Minibinder design against phi 11 orf35

The target was phi 11 orf35, from Staphylococcus aureus.

Target sequence: MPEIIGIVKVDFTDLEDNRHVYMKGHVYPRKGYDPTDERIKALASVENKRNEQMIYIVNDKLTKKNLSK

Starting binder, 93 residues: QPFLFLNIDEKGNFKIQASNKEAKKEGIKLLSKKVLSVIVTPIENYTYIVLELGKNFPIIFRFPKKLSEKEAEKKAKEIKKKGLKKILKFLNQ

Predicted starting complex, target first:
């Protein structure tokens, strides 16, 4: 159970996940794949080789009380 | 990246979580704009609904009901047409 999960924003092929094709609306990461935090951050930002955000992060920490207001 | 996240509980109450104070104000303002696309993704016991509004600013709702893929697609179309008005009225409180 990953601490951080995402929703795919645009279709992309993940070279670090054995060229798995993630489709818009699918869950990242797929079951059985455990990406590094660095990979997740890169996919969730425009600061990557493609200069585009590929996932929206949704995780348990978004429900933390410090951000709930 | 700015974002606005709305958790909806089983009683219909909601809590707003924002990346910062400015994102909260801007996100509520953006709800008055045209929704470019809607993504509906069921995960575990929840359904996540992502509204894509220009400027790369997602607004994410978490509903406490898991929808099938067919139901999610139907809900996305419904929200794009009608749900935005309800959400705007609800948030103007």
């Amino acid at each position: 159970m990953p601490e951080i999960i995402g929703i795919v924003k645009v279709d992309f092929t993940d070279l670090e996940d054995n060229r798995h094709v993630y489709m818009k609306g699918h869950v990242y990461p797929r079951k059985g794949y455990d990406p590094t935090d660095e990979r997740i951050k890169a996919l969730a930002s425009v600061e990557n080789k493609r200069n585009e955000q590929m996932i929206y992060i949704v995780n348990d920490k978004l429900t933390k009380k410090n951000l709930s207001k | 990246q700015p974002f606005l996240f709305l958790n909806i509980d089983e009683k219909g109450n909601f809590k707003i979580q924002a990346s910062n104070k400015e994102a909260k104000k801007e996100g509520i303002k953006l709800l008055s704009k045209k929704v470019l696309s809607v993504i509906v993704t069921p995960i575990e016991n929840y359904t996540y609904i992502v509204l894509e509004l220009g400027k790369n600013f997602p607004i994410i709702f978490r509903f406490p009901k898991k929808l099938s893929e067919k139901e999610a697609e139907k809900k996305a179309k419904e929200i794009k047409k009608k749900g935005l008005k309800k959400i705007l009225k609800f948030l103007n409180q």

All structures and effects described here came from computational predictions assessed at the binding interface, not from measurements.

The first mutant was F3Y+E52N, with the starting binder as the template. Binder F3, in a loop, had no stable contact, while E52, on strand 3, formed a salt bridge with target K24 and leaned on and hydrogen-bonded to target Y56. We'd expect this mutant to bind more weakly than the template. The binder shifted, Y3 found no partner and N52 only grazed Y56. Shortening and neutralizing the glutamate was the likelier cause, though it was not tested alone.

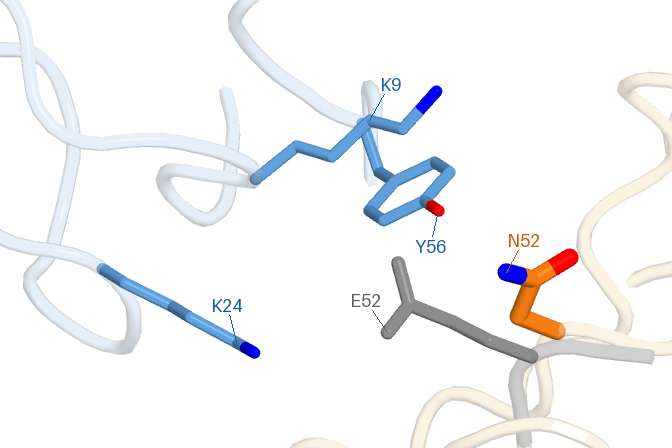
E52N near target K9, K24 and Y56, with the old side chain gray, the new one orange and target residues blue. Throughout, dashed lines are the polar contacts of just the one model drawn; the text follows the consensus of the predictions, so the two can differ.

Next came Q1G+F5W+K34P+G54S. Binder Q1 had brushed target A44 and Q53, F5 on strand 1 had rested on target V58, and K34 and G54 had no lasting contacts. Relative to the template, the combination was predicted to favor complex formation, and it became the new template. W5 kept V58, while the other new residues engaged nothing. In a shifted pose, binder N56 gained target Q53 and E52 lost its bridge to K24. The larger ring may have helped, but the credit could not be divided.

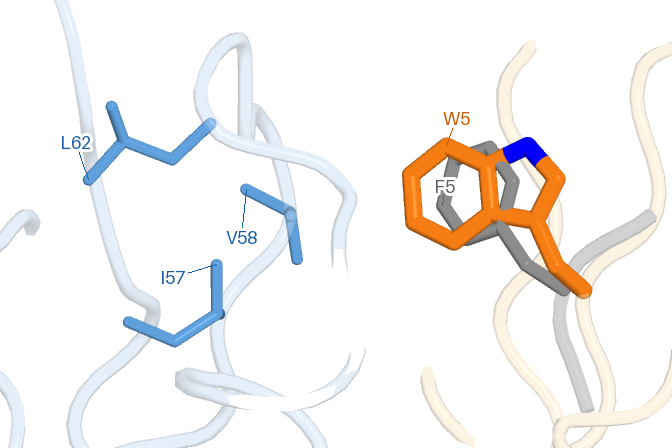
F5W beside target I57, V58 and L62.

In F3W+W5D+S37N+F57R, binder F3 had been free, W5 had covered target V58, and S37 and F57 had skimmed target K24 and Y56, respectively. On this prediction, the mutations would weaken binding. The pose moved and N37 hydrogen-bonded to K24, but W3, D5 and R57 held nothing. A small acid was probably a poor cover for a hydrophobic valine.

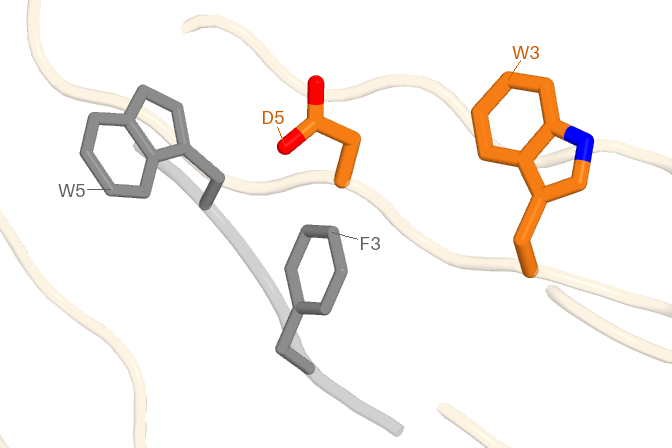
W5D and F3W, with the old binder laid onto the new pose and no target residue close enough to draw.

I43E+E44I+Y48W+E52Q altered strands 2 and 3 and the loop between them. On the target, I43 had contacted I5, I7 and V27; E44 had met M1; Y48 had covered I7 and V58; and E52 had engaged Y56. We'd expect much weaker binding than the template's. No reliable complex emerged, so the new contacts were unknown. Placing a charge against a hydrophobic patch with I43E was one plausible cause.

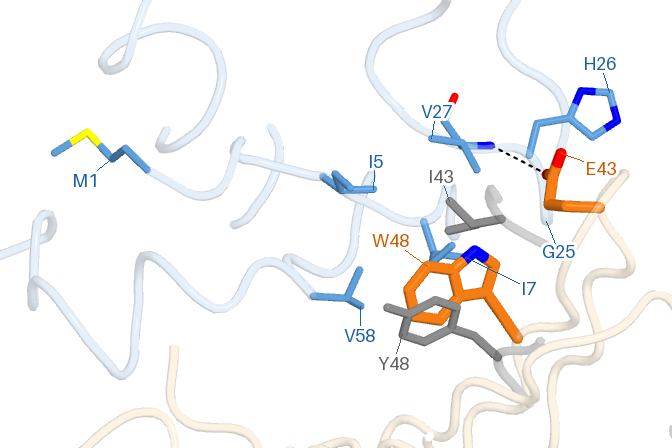
Y48W and I43E near target I5, I7, V27 and V58.

N56Q+P58R replaced a binder loop asparagine that hydrogen-bonded to target K9 and touched Q53, and a strand 4 proline lying against target Y56. In the model, the pair strongly disfavored complex formation. R58 still reached the tyrosine in a shifted pose, but Q56 lost both partners. The longer amide may have fitted poorly, and removing proline may have loosened the backbone.

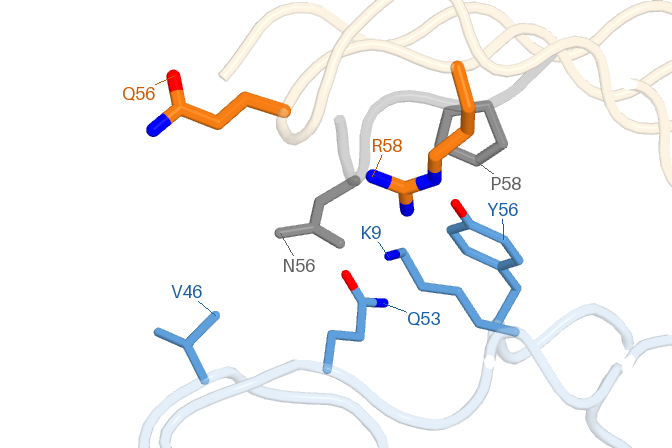
N56Q and P58R near target K9, V46, Q53 and Y56.

I39S+F57L changed a strand 2 isoleucine set against target K9 and K24, and a phenylalanine at the fringe of target Y56. Binding was predicted to become much weaker. S39 only skimmed target I7, K24 and G25, and L57 made no contact. As the binder moved, its R62 gained a salt bridge to target D60 but its N56 left Q53. Serine probably offered too little surface to the lysines' hydrocarbon stems.

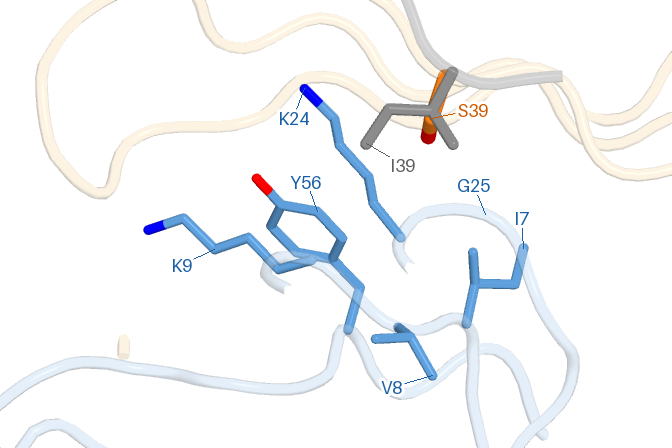
I39S near target I7, K9, K24 and G25.

G1Q+E44G restored the binder's original first residue, where glycine had touched nothing, and removed a loop glutamate resting on target M1. We'd expect stronger binding than the template's, and both mutations were carried forward. Q1 now lay against target S45 and Q53 and hydrogen-bonded to the V46 backbone, while G44 made no contact. Binder F3 gained target N66, W5 gained T63, and A18 formed a backbone hydrogen bond with S68, although I43 lost I5. Better anchoring of the binder's N-terminus may have contributed.

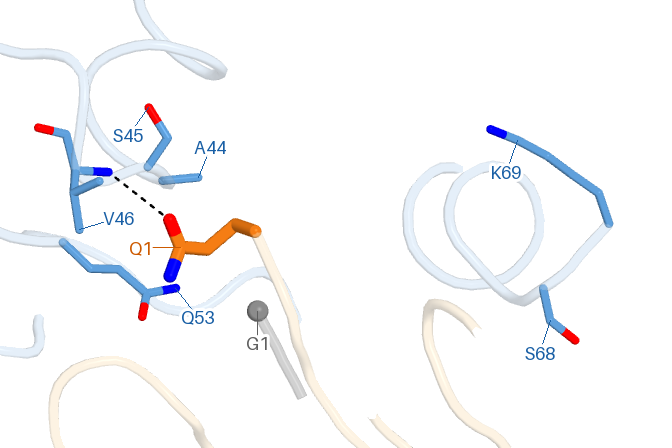
G1Q near target S45, V46 and Q53.

P42F replaced a strand 2 proline that had no stable target contact. Relative to the template, it was predicted to favor complex formation, and it was kept. F42 did not engage the target either, and binder I39 lost a contact with target Y56, so the contacts did not explain the gain. Restoring a backbone NH might have regularized the strand.

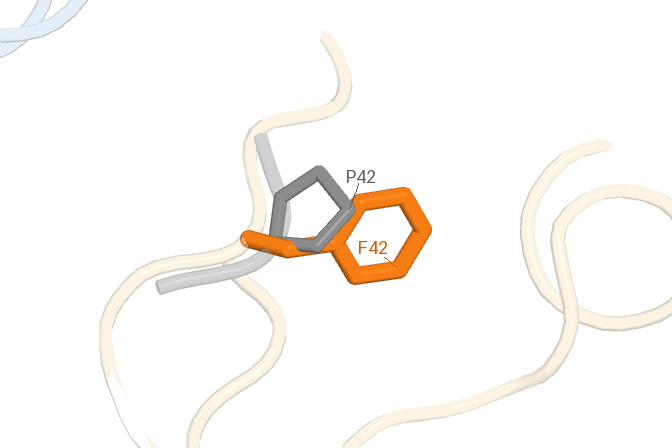
P42F, with no target residue close enough to draw.

In A18R+S19R+V50F+E52S, binder A18 had held the backbone of target S68, and S19 had brushed target N66, L67 and S68. On strand 3, V50 had met target Y56, and E52 had been paired with target K9. On this prediction, binding would be far weaker. The complex could not be modelled with confidence. Crowding by the larger side chains and loss of the salt bridge were both possible reasons.

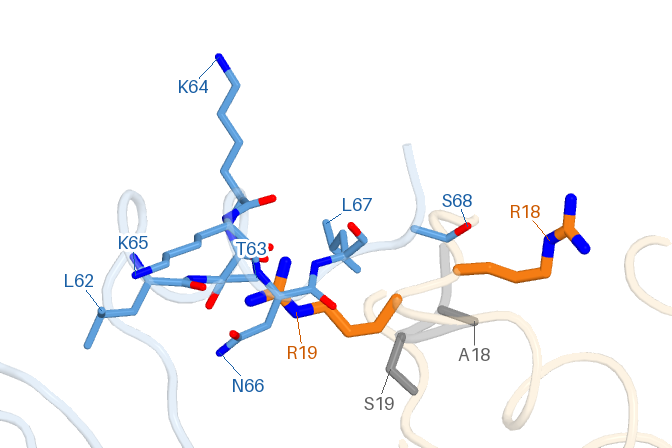
S19R and A18R near target N66, L67 and S68, with the mutant laid onto the earlier design's pose.

I39L changed only the shape of the side chain against target K9 and K24. We'd expect binding on par with the template's, and the template stayed. L39 kept K24 and traded K9 for target G25 and Y56. Binder E52 gained a hydrogen bond to Y56, while I60 lost target V58. Either branched hydrophobic residue apparently served here.

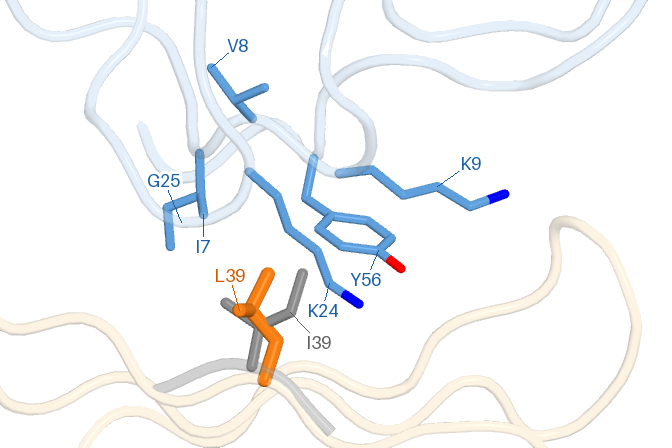
I39L among target K9, K24, G25 and Y56.

Q1R+Q17M+S19G+E52Q touched several polar positions. Binder Q1 had held target S45, V46 and Q53, Q17 had rested on target L67, S19 had skirted that same loop, and E52 had paired with target K9. The set was predicted to disfavor complex formation strongly. R1 and Q52 kept only glancing contacts, and M17 and G19 had none. In the shifted pose, binder F3 left target N66 and L67, and W5 exchanged T63 for N59. Losing several anchors together probably outweighed that gain.

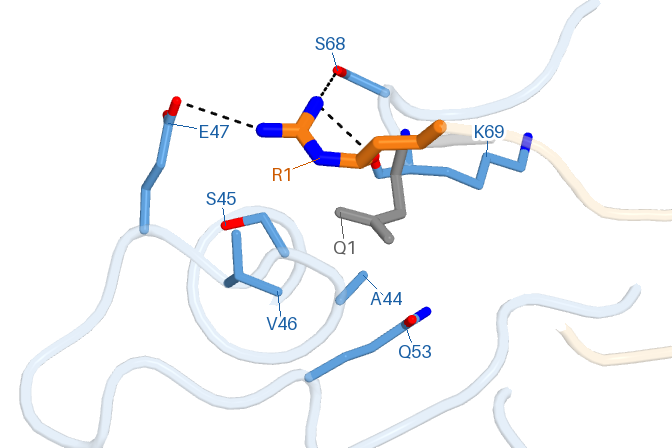
Q1R near target S45, V46 and Q53.

Q17F altered just the loop glutamine lying on target L67. On this prediction, it would weaken binding greatly. F17 contacted target N66 and L67, but binder F3 lost those same residues. Binder Q1 traded S45 for closer contact with V46, and E52 engaged target Y56. The new ring seemed to displace an existing one rather than add useful surface.

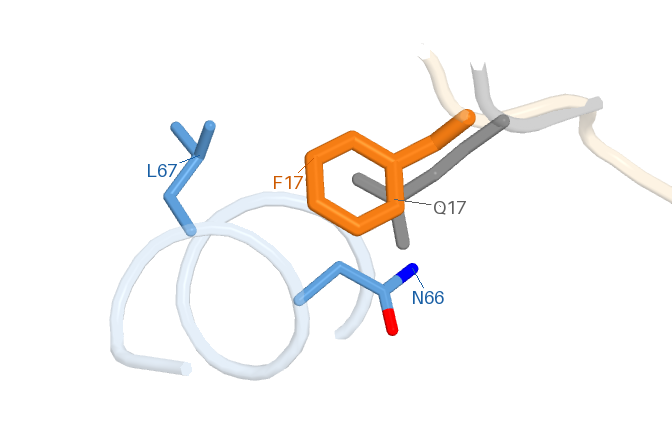
Q17F beside target N66 and L67.

F3K+I39L+E52D+P58Q followed. On the target, F3 had covered N66 and L67, I39 had met K9 and K24, E52 had paired with K9, and P58 had rested on Y56. We'd expect far weaker binding than the template's. L39 met K24 and G25, D52 kept the salt bridge and engaged Y56, and Q58 kept Y56 and hydrogen-bonded to Q53. However, K3 only grazed target I57, and the shifted binder lost its Q17 and A18 contacts. Since I39L alone had been neutral, suspicion fell on the others, especially the loss of the F3 ring.

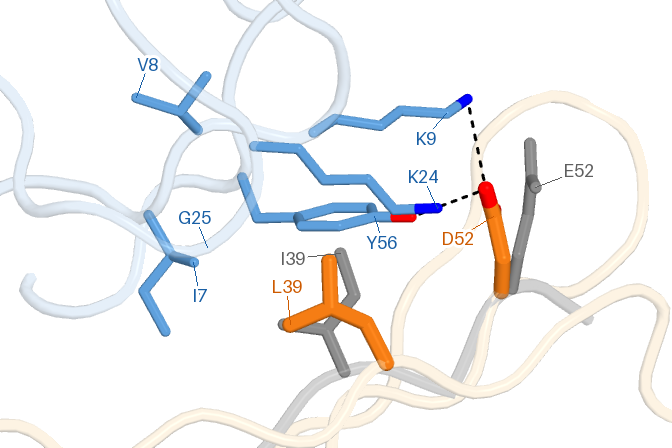
I39L and E52D near target K9, K24, G25 and Y56.

Q17L+I43Y replaced the binder residues that lay on target L67 and on the target's I4, I7 and V27 patch, respectively. The pair was predicted to disfavor complex formation. L17 made no contact. Y43 kept I4 and V27, reached M1 and P2 and hydrogen-bonded to the P2 backbone, but lost I7. Binder W5 gained target N59 and D60 but left T63, and F3 left N66. The new contacts apparently did not repay those disturbed.

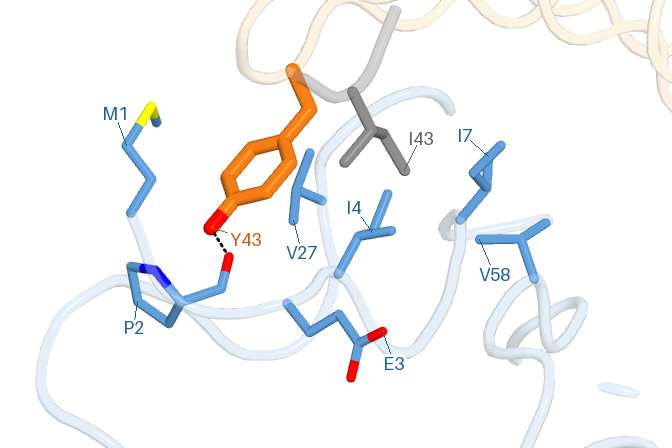
I43Y near target M1, P2, I4, I7 and V27.

W5F reverted the tryptophan that by then spanned target V58, T63 and L67. On this prediction, binding would be much weaker. F5 reached only V58. Despite gains elsewhere, binder F3 lost target L67 and A18 lost its bond to S68. This single mutation suggested that the larger ring helped hold the target's C-terminal segment against the binder.

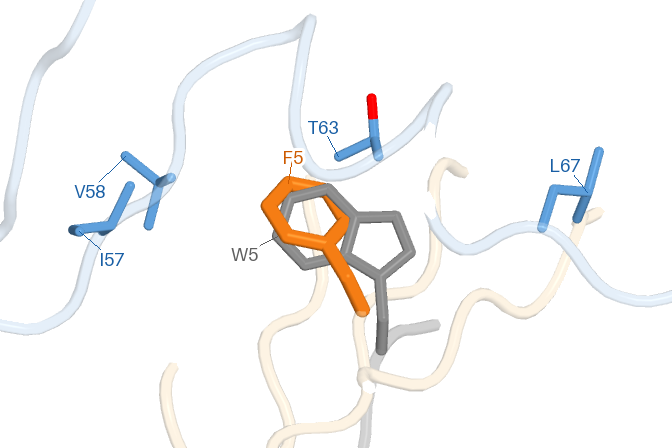
W5F near target V58, T63 and L67.

P58G+L67Y changed the proline against target Y56 and the binder's own L67, a loop residue without target contacts. We'd expect binding far below the template's. G58 hardly reached the tyrosine, and Y67 touched nothing. Binder E52 gained target K24 and Y56, but Q1 lost S45 and Q53, and A18 lost S68. Glycine probably sacrificed both contact surface and rigidity.

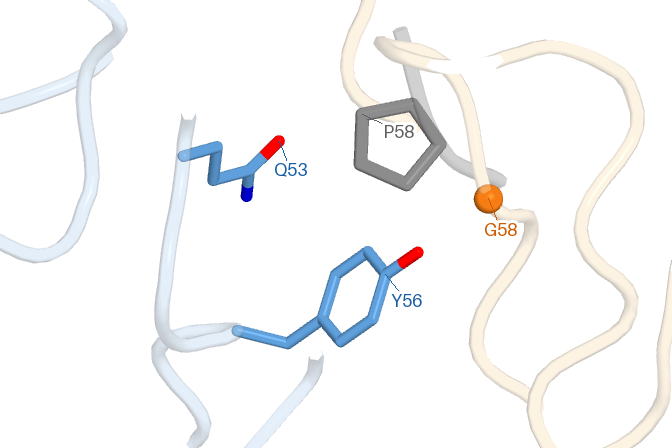
P58G near target Q53 and Y56.

N20G removed a binder loop side chain at the edge of target S68. It was predicted to disfavor complex formation. G20 still brushed S68, while binder F3 gained target T63, E52 hydrogen-bonded to Y56 and I39 lost K9. These contacts gave no clear explanation, though the loop may have become too flexible.

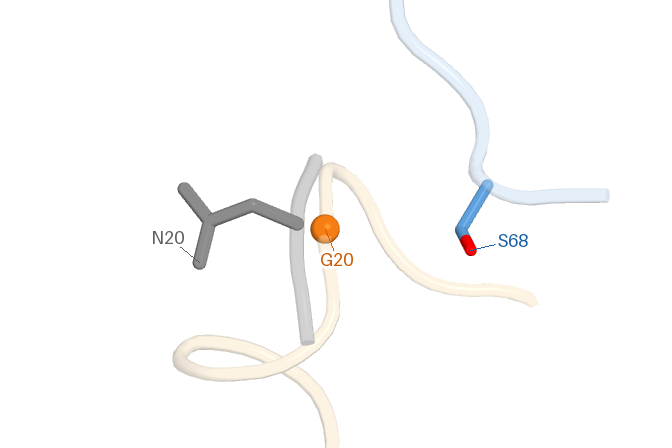
N20G beside target S68.

The best design was therefore the template established by P42F. It carried F5W+K34P+P42F+E44G+G54S, with Q1 restored. It was predicted to bind far better than the starting binder, with a confidently modelled interface.

Final binder: QPFLWLNIDEKGNFKIQASNKEAKKEGIKLLSKPVLSVIVTFIGNYTYIVLELSKNFPIIFRFPKKLSEKEAEKKAKEIKKKGLKKILKFLNQ

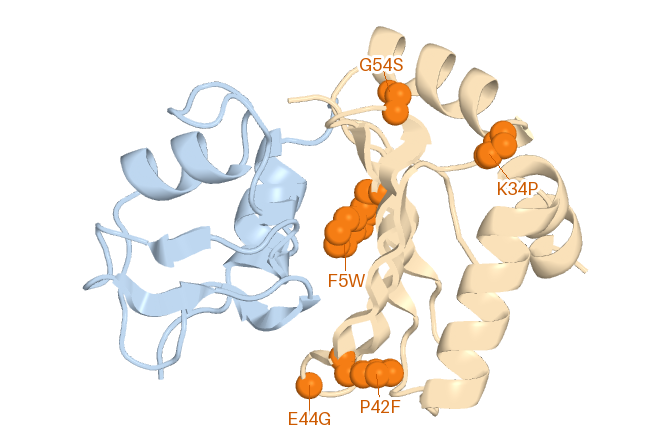
The final complex, with the target pale blue, the binder pale orange and side chains that differ from the start as orange spheres.

The predictions favored hydrophobic cover for the target's I4, I7, V27, Y56 and V58, supplied by binder I43, Y48, V50, P58 and I60. Binder T41 lay on target I7 and hydrogen-bonded to the G25 backbone, and either isoleucine or leucine suited position 39 beside target K24. For the target's C-terminal segment, they favored tryptophan at binder position 5, supported by F3, Q17 and the A18 backbone bond to S68. The preferred polar partners were binder Q1 at target S45, V46 and Q53, N56 at K9 and Q53, E52 at K9, and R62 at D60. Phenylalanine was favored over proline at 42, despite making no contact.

The clearest changes to avoid, each predicted to weaken binding on its own, were a smaller ring at 5, phenylalanine at 17 and glycine at 20. Charges at 3, 5 or 43, serine at 39, and replacements of E52, N56 or P58 also fared poorly, but only ever appeared alongside other mutations. Across these models, a new contact seldom helped when it came at the expense of the binder's hold on target residues T63 to S68.